# A nanobody against dTDP-4-dehydrorhamnose 3,5-epimerase

The site on dTDP-4-dehydrorhamnose 3,5-epimerase posed a problem of mixed chemistry. Its strands and loops presented tyrosine rings and aliphatic side chains alongside acidic and basic groups, so a binder had to cover nonpolar surface while leaving each charge with either water or a partner.

Target sequence: MTEEITRTKFLQPEKKPIDGVIIHPLRVIPDERGRLMEIMRRDDPFFNGFGQVYMTTVYPGVVKAWHYHAVQVDRFTCIKGMIKAVLYDDRENSPTRGALNEIFMGEHNPCLVVIPAGVYHGWKCVGESEAYVVNVPSEPYNRTDPDEYRLDPHVGGIPYDWSRVDG

Starting nanobody: QVQLVESGGGLVQAGGSLRLSCAASGYTSSIQLRGWFRQAPGKEREGVAAMYLKIDKTLYADSVKGRFTISRDKGKNTVYLQMDSLKPEDTATYYCAADAPVGPDYSDYHWGQGTQVTVSS

Predicted starting complex, target first:
Amino acid sequence: MTEEITRTKFLQPEKKPIDGVIIHPLRVIPDERGRLMEIMRRDDPFFNGFGQVYMTTVYPGVVKAWHYHAVQVDRFTCIKGMIKAVLYDDRENSPTRGALNEIFMGEHNPCLVVIPAGVYHGWKCVGESEAYVVNVPSEPYNRTDPDEYRLDPHVGGIPYDWSRVDG
Amino acid sequence: QVQLVESGGGLVQAGGSLRLSCAASGYTSSIQLRGWFRQAPGKEREGVAAMYLKIDKTLYADSVKGRFTISRDKGKNTVYLQMDSLKPEDTATYYCAADAPVGPDYSDYHWGQGTQVTVSS
């Protein structure tokens, strides 16, 4: 019996919505030529500045986790493929401290997820093809002094098992 | 640019101890992960210990848990690997490593030159 299995079984994260997280559905407008999906607008109510736009991918079954930011707010979407995004609230003064949210998103559930500062997050590709994630953070990445806190996805102490779930 | 210099390797009898040091210089403000790796002849390089500096967390390979301790000197940008109860199978070249962030969730890694540890039976 491994400590991660015991820890997951013993410490069950709450599933209530994490305070400040927004799951914003994205409209897809199709026609005979293709489709349009706006990702984010400056006049969106959750907009709080523009830092950069970047794209990152994840191969089938791969996990990219965990990270959080002290100041930066992330606004991200999966534009191709499917991911499981996982958020975990360990903020000291949060009313939802200990809550964990799973969001299955991408082509079959297009949405933009707004992640407030301090909330751990990561994602796993759950489809059979490479997933494409576009992120529009509120701050640019500063390579000499990053606002980024990284933690191992499996053995870092967050009570979440990324393994495949069958039904 | 980050430069890493290891010291403290040598020859020791089984059951003995050594303390490795890894001093970092250059642009060190972005470093959030320091680690020790080792490579024995004919084997692949393997992770030994890691320290996540921004969250004060340490991780160890199962083969060294309880025997090795990673620590740091906050004032000197130096991490240490205290190696106790050494075994012949710990014989290897030990390398320190540090991250060099290049973007969100991505880093290049910097490596020291390595220091030899030989444990005689």
């Amino acid at each position: 019996m491994t400590e991660e299995i015991t820890r997951t079984k013993f410490l069950q994260p709450e599933k209530k919505p994490i305070d400040g997280v927004i799951i914003h559905p994205l409209r897809v407008i199709p026609d005979e030529r293709g489709r349009l999906m706006e990702i984010m607008r400056r006049d969106d109510p959750f907009f709080n500045g523009f830092g950069q736009v970047y794209m990152t991918t994840v191969y089938p079954g791969v996990v990219k986790a965990w990270h959080y930011h002290a100041v930066q707010v992330d606004r991200f979407t999966c534009i191709k493929g499917m991911i499981k995004a996982v958020l975990y609230d360990d903020r000291e003064n949060s009313p939802t401290r200990g809550a964990l949210n799973e969001i299955f998103m991408g082509e079959h559930n297009p949405c933009l997820v707004v992640i407030p500062a301090g909330v751990y997050h990561g994602w796993k590709c759950v489809g059979e093809s490479e997933a494409y994630v576009v992120n529009v953070p509120s701050e640019p990445y500063n390579r000499t002094d990053p606002d980024e806190y990284r933690l191992d996805p499996h053995v870092g102490g967050i009570p979440y098992d990324w393994s495949r779930v069958d039904g | 640019q980050v430069q890493l210099v290891e010291s403290g390797g040598g020859l020791v009898q089984a059951g003995g101890s050594l303390r490795l040091s890894c001093a970092a210089s250059g642009y060190t403000s972005s470093i959030q992960l320091r680690g020790w790796f080792r490579q024995a002849p004919g084997k692949e390089r393997e992770g030994v210990a890691a320290m996540y500096l921004k969250i004060d967390k340490t991780l160890y390979a199962d083969s060294v848990k309880g025997r090795f301790t990673i620590s740091r000197d906050k004032g000197k940008n130096t991490v240490y690997l205290q190696m106790d109860s050494l075994k012949p199978e710990d014989t290897a070249t030990y390398y320190c490593a540090a991250d060099a962030p290049v973007g969100p969730d991505y880093s290049d890694y910097h490596w020291g030159q390595g220091t030899q540890v030989t444990v005689s039976s």

All structures and binding outcomes described here were computational predictions, not measured results. Residues were numbered sequentially along each chain, without an antibody scheme. At each step a script changed the working design, meaning the best nanobody so far, and the result was compared with that design.

## The binding loops around target R150 and L151

The first step combined L59F in CDR2 with S107R in CDR3. The binder's L59 had rested against target V155, and its S107 had hydrogen-bonded to target R150. The variant was less likely to bind, by the model, and was set aside. It could not be placed reliably on the target, so repulsion between the new arginine and R150 remained only a possible cause.

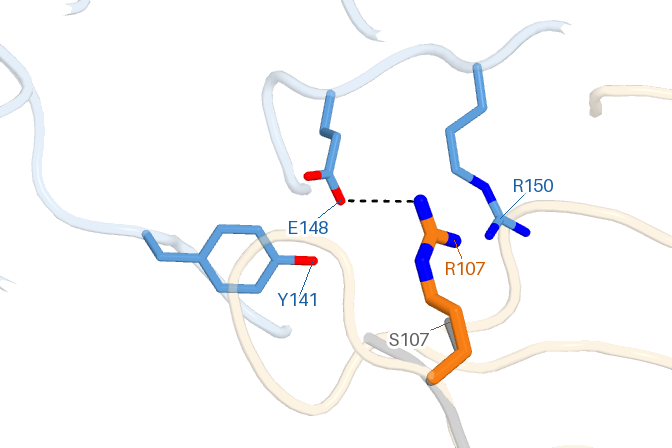
S107R near target Y141, E148 and R150, with the old side chain in gray, the new one in orange and target residues in blue. Dashes in these pictures mark polar contacts in a single prediction; some don't hold up in repeat predictions, and the text doesn't count them.

Next came Y52M in CDR2 and V102R in CDR3. The tyrosine had lain against target R150 and L151, while the valine had only grazed target Y141 and R143. The modelled interaction became far stronger, and both changes entered the working design. The pose shifted: M52 settled among target Y68, Y120 and Y149, and binder Q32 gained packing against target P146 and Y149, although some backbone hydrogen bonds were lost. R102 stayed peripheral. A flexible methionine may have fitted the aromatic cluster better than a rigid ring could, but neither change was tested alone.

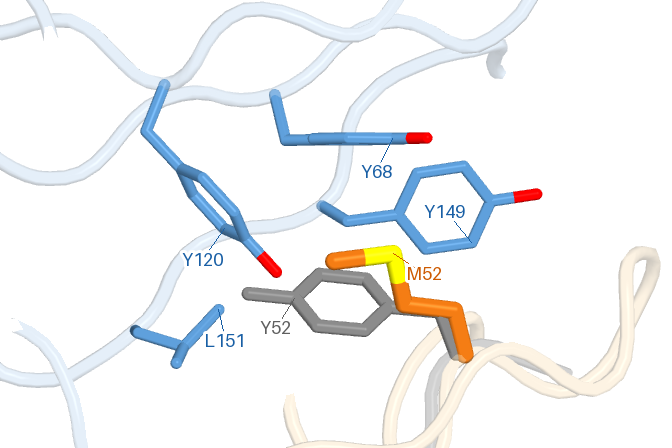
Y52M among target Y68, Y120, Y149 and L151, with the old binder laid onto the new pose.

I55V and D105E followed. Binder I55 had touched target Y68 and A70, and binder D105 had formed a hydrogen bond to target T56 and salt bridges to K64 and R150. Predicted binding hardly moved, so neither change was kept. The valine made only faint contact, while the longer glutamate held on to T56 and K64 but lost the bridge to R150, which was apparently dispensable here.

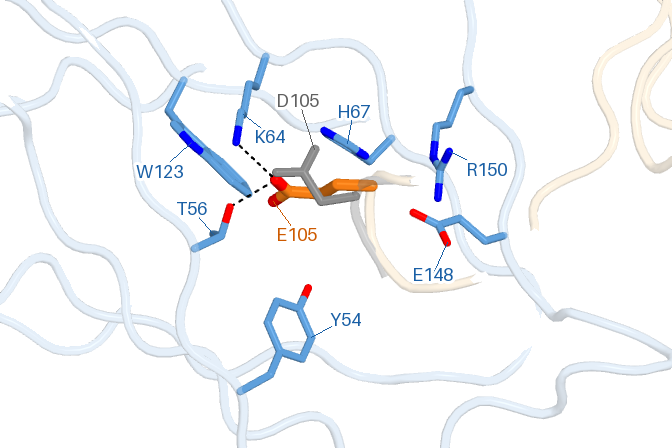
D105E with target Y54, T56, K64, H67, W123, E148 and R150.

D99Q replaced a CDR3 aspartate that had scarcely reached target R150. The model found the variant about as likely to bind, and the aspartate stayed. The glutamine lay against R150, and the backbone of binder D105 gained a hydrogen bond to target E148, but these additions brought no evident benefit.

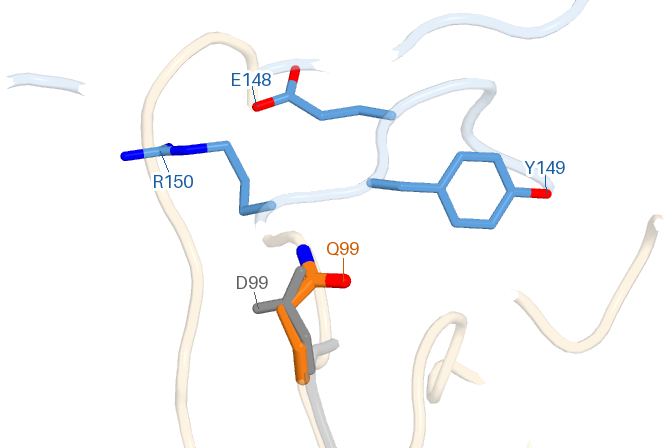
D99Q beside target E148, Y149 and R150.

## The target surface from Y141 to L151

In CDR1, L33V shortened a side chain that had leaned on target L151. The modelled interaction got stronger, and the valine was carried forward. It met target Y149 instead, as binder I55 now did too, while binder L59 lost contact with L151 and binder P101 with target P146. The smaller, beta-branched residue probably let the loops gather more closely around Y149.

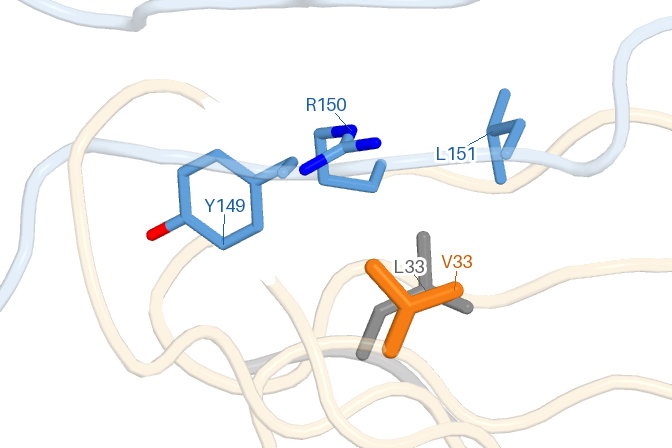
L33V beside target Y149, R150 and L151.

D99N and R102L altered residues that had only brushed target R150 and Y141, respectively. The modelled interaction was essentially unchanged, and so the working design stood. N99 rested against R150, whose hydrogen bond to binder S107 disappeared, and L102 remained at the margin. That an aliphatic residue could stand in for arginine suggested little need for a charge at position 102.

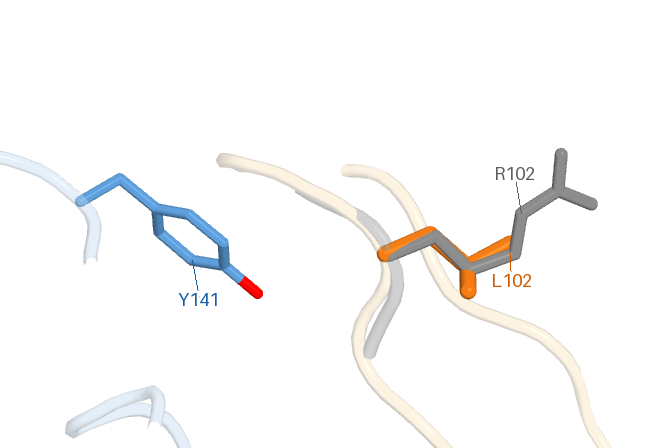
R102L near target Y141.

P101V and G103P were made together in CDR3. The original proline had sat against target E148, and the glycine backbone had hydrogen-bonded to target Y141. By the model, this variant was far less likely to bind, and it was dropped. V101 reached target Y141, E148 and R150, but P103 lost the hydrogen bond. Proline lacks an amide hydrogen and restricts backbone angles, so moving it along the loop may have disturbed the turn.

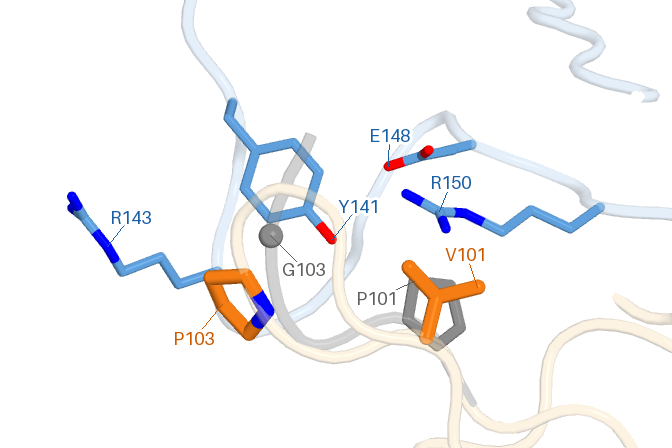
P101V and G103P with target Y141, R143, E148 and R150.

I55G removed a CDR2 side chain that had covered target Y68, A70 and Y149. The modelled interaction weakened greatly, and isoleucine was retained. Glycine made no lasting contact with the target, and new contacts from binder Q32 and L59 did not compensate. Since valine had been tolerated, the position seemed to need some nonpolar bulk, or the backbone restraint that a branched residue supplies.

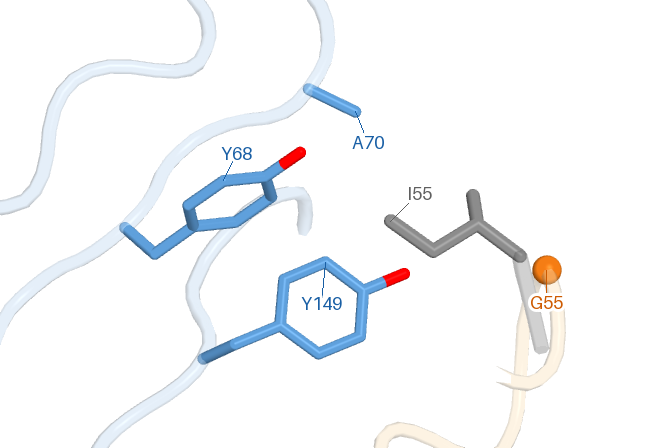
I55G facing target Y68, A70 and Y149.

V33W put an indole where the binder's valine had touched target Y149. Binding became far less likely in the model, and the change was discarded. No dependable pose emerged, so the new contacts were unknown. Together with the preference for valine over leucine, the result suggested limited room at this position.

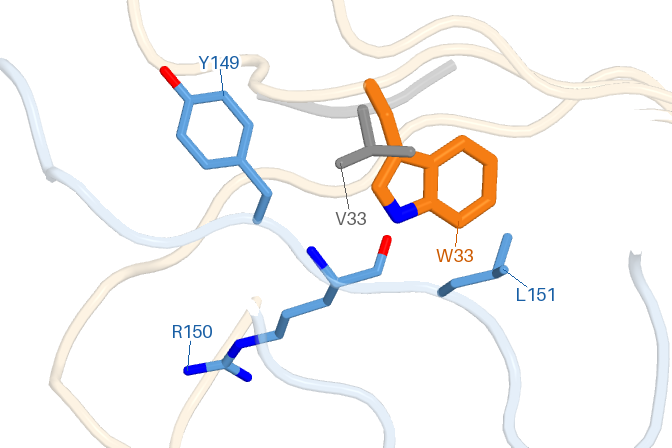
V33W near target Y149, R150 and L151.

The next step paired K54R with P101I. Binder K54 had formed a salt bridge to target D145, hydrogen-bonded to the P146 backbone and lain along Y149, while binder P101 had touched target E148. The pair gave a much weaker modelled interaction and was rejected. Arginine kept the bridge and the Y149 contact but lost the backbone bond, and isoleucine spread over target Y141, P146 and R150. Either the missing bond or the loss of proline's rigidity could have been responsible.

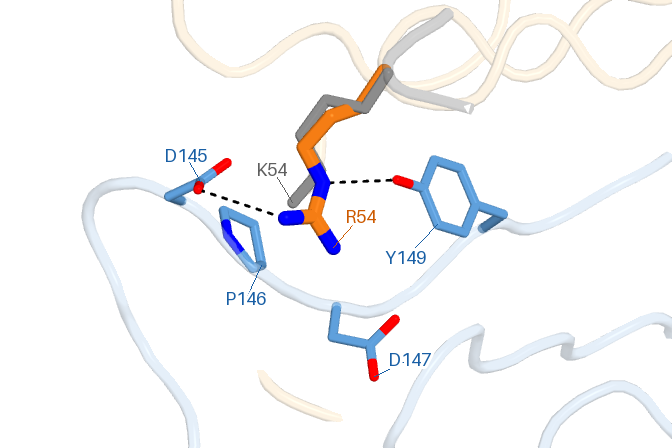
K54R with target D145, P146, D147 and Y149.

Y106F took the hydroxyl from a CDR3 tyrosine that by then only skimmed target R150. The predicted likelihood of binding stayed level, and the change was not adopted. The backbones of binder F106 and P104 gained hydrogen bonds to R150 without a net advantage. The hydroxyl appeared to contribute little in this pose.

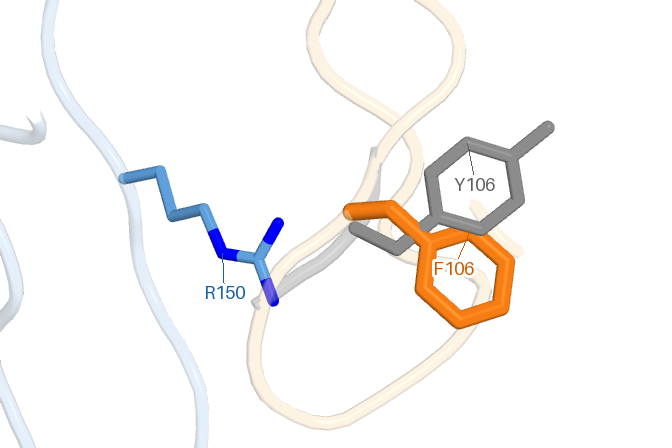
Y106F beside target R150.

K54L and G103F replaced the lysine that had engaged target D145, P146 and Y149 and the glycine that had bonded to target Y141. The model made this variant far less likely to bind, and it went no further. L54 touched target L151 instead, and binder I55 lost its hold on target A70 and Y149. F103 kept the backbone bond and added contacts with target R143 and R150. Loss of the lysine's polar interactions was a plausible cause, though strain from replacing glycine could not be excluded.

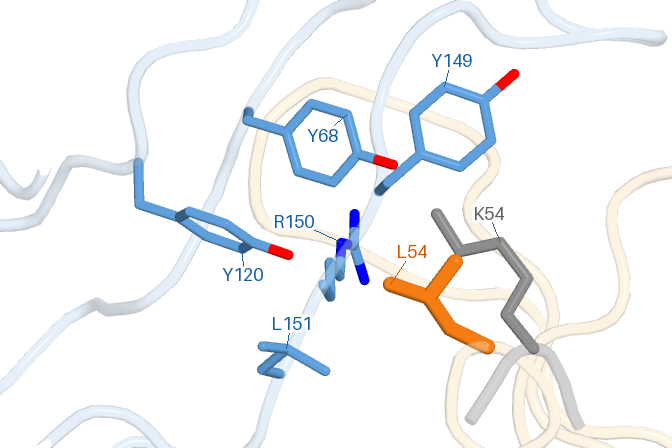
K54L with target Y68, Y120, Y149, R150 and L151, the old binder laid onto the new pose.

V33L was then combined with K54R. Both old residues had touched target Y149, and the lysine had also bonded to target D145 and P146. The modelled interaction got weaker, leaving the working design in place. Leucine returned to target L151, arginine kept only D145, and neither lay against Y149. Undoing the earlier gain at position 33 might alone have explained the decline, so the cost of arginine remained uncertain.

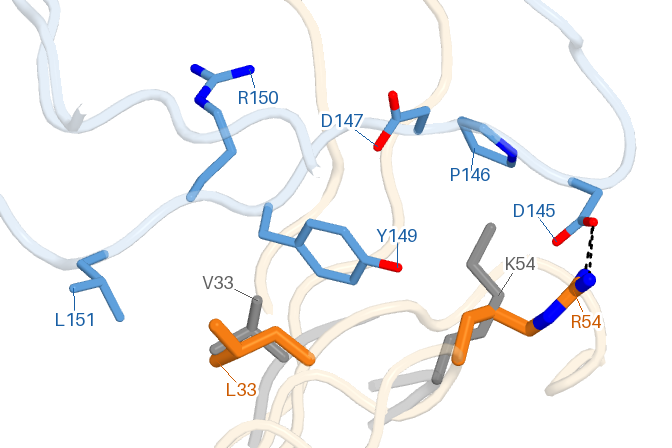
K54R and V33L with target D145, P146, Y149, R150 and L151.

## CDR3 and the polar surface near target R150

D99N and Y106L changed two binder residues that had each been in glancing contact with target R150. The variant was more likely to bind, by the model, and became the working design. N99 lay against R150, while L106 still hardly met it. Binder D105 gained a hydrogen bond to target H67, binder P101 regained target P146, and binder S107 lost its bond to R150. Because D99N had brought no gain alongside R102L, the leucine or the combination may have helped CDR3 settle, but the leucine's own contacts did not explain the result.

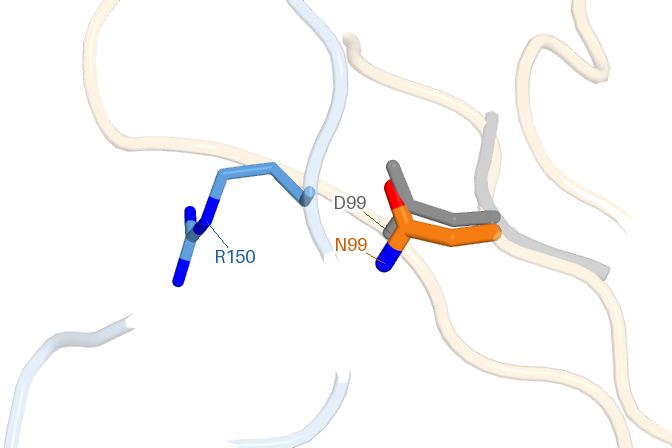
D99N beside target R150.

P101E and G103Q introduced polar side chains where the proline had rested on target P146 and E148 and the glycine had bonded to target Y141. A far weaker modelled interaction resulted, and both changes were discarded. E101 formed a salt bridge with target R150 but also approached the like charge of E148. Q103 kept the backbone bond and added a hydrogen bond to target R143. Repulsion may have contributed, although the earlier variants at these positions pointed to loop shape as a shared cause.

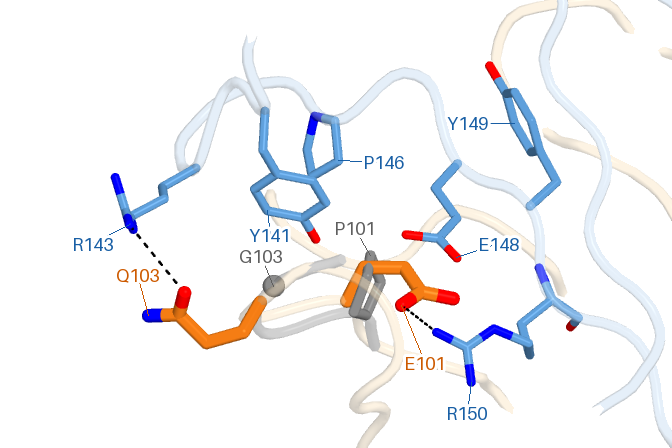
P101E and G103Q with target Y141, R143, P146, E148 and R150.

P104R came with L106F. The proline had nestled against target Y54 and Y141, whereas the leucine had been at the fringe of target R150. The modelled interaction weakened, and the pair was not kept. R104 preserved the ring contacts and hydrogen-bonded to target Q52, Q72 and the E139 backbone, while F106 stayed marginal and binder D105 lost its bond to target H67. A looser loop or the return of an aromatic residue at 106 could have outweighed the new bonds.

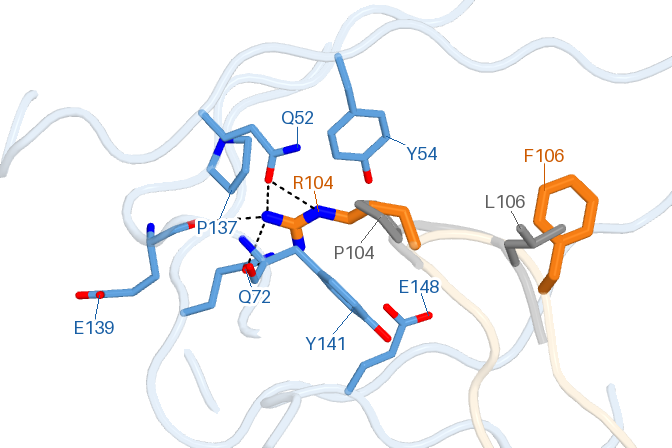
P104R and L106F with target Q52, Y54, Q72, E139, Y141 and E148.

## Side chains facing target Y68 and R150

I55V, this time alone, trimmed the binder residue that had touched target Y68, A70 and Y149. The model registered no real difference in binding, and isoleucine stayed. Valine retained only the Y149 contact. Set beside the glycine result, this suggested that a small branched side chain was sufficient.

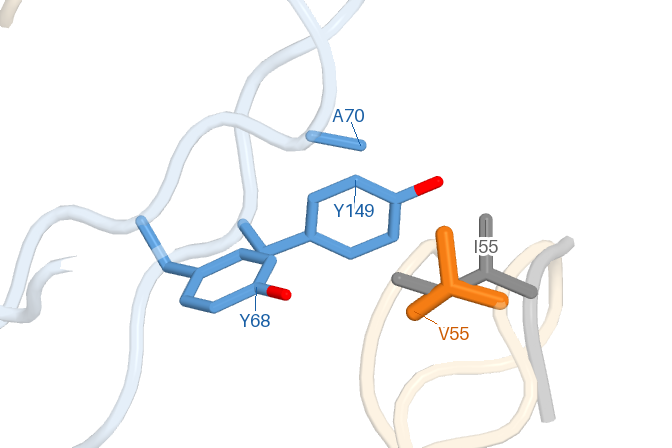
I55V facing target Y68, A70 and Y149.

S107E placed a carboxylate where the binder's serine had made only slight contact with target R150. The modelled interaction remained about as strong, so the change was not taken up. Glutamate formed a salt bridge with R150, while binder D105 lost its hydrogen bond to target H67. That loss, or the cost of stripping water from the charges, may have cancelled the benefit.

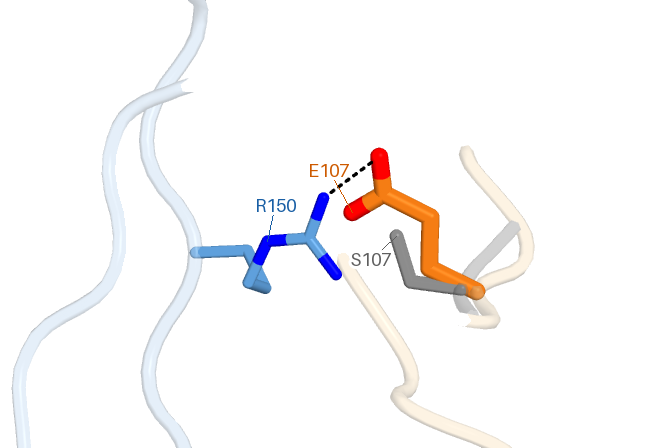
S107E beside target R150.

## The interface as a whole

The best design carried L33V, Y52M, D99N, V102R and Y106L. By the model it was far more likely to bind than the starting nanobody, and its interface was predicted with confidence.

Final sequence: QVQLVESGGGLVQAGGSLRLSCAASGYTSSIQVRGWFRQAPGKEREGVAAMMLKIDKTLYADSVKGRFTISRDKGKNTVYLQMDSLKPEDTATYYCAANAPRGPDLSDYHWGQGTQVTVSS

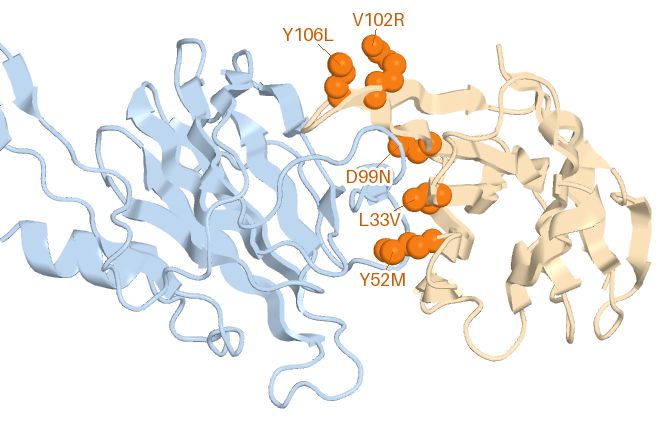
The whole final complex, with the target in pale blue, the binder in pale orange and the side chains that differ from the start as orange spheres.

Around target Y68, Y120 and Y149, the predictions favored nonpolar binder side chains of moderate size: valine at 33, methionine at 52, and isoleucine or valine at 55. Beside them they favored lysine at 54, which joined contact with Y149 to a salt bridge with target D145 and a hydrogen bond to the target backbone.

In CDR3 they favored keeping P101, G103 and P104, probably for loop shape, with an acidic residue at 105 facing target T56 and K64. Asparagine at 99 and leucine at 106 were favored as a pair, while position 102 appeared tolerant. The predictions argued against a bulky residue at 33, glycine at 55, the pairing of F59 with R107, and trading the loop's prolines and glycine for larger side chains, even when those offered new hydrogen bonds or a salt bridge.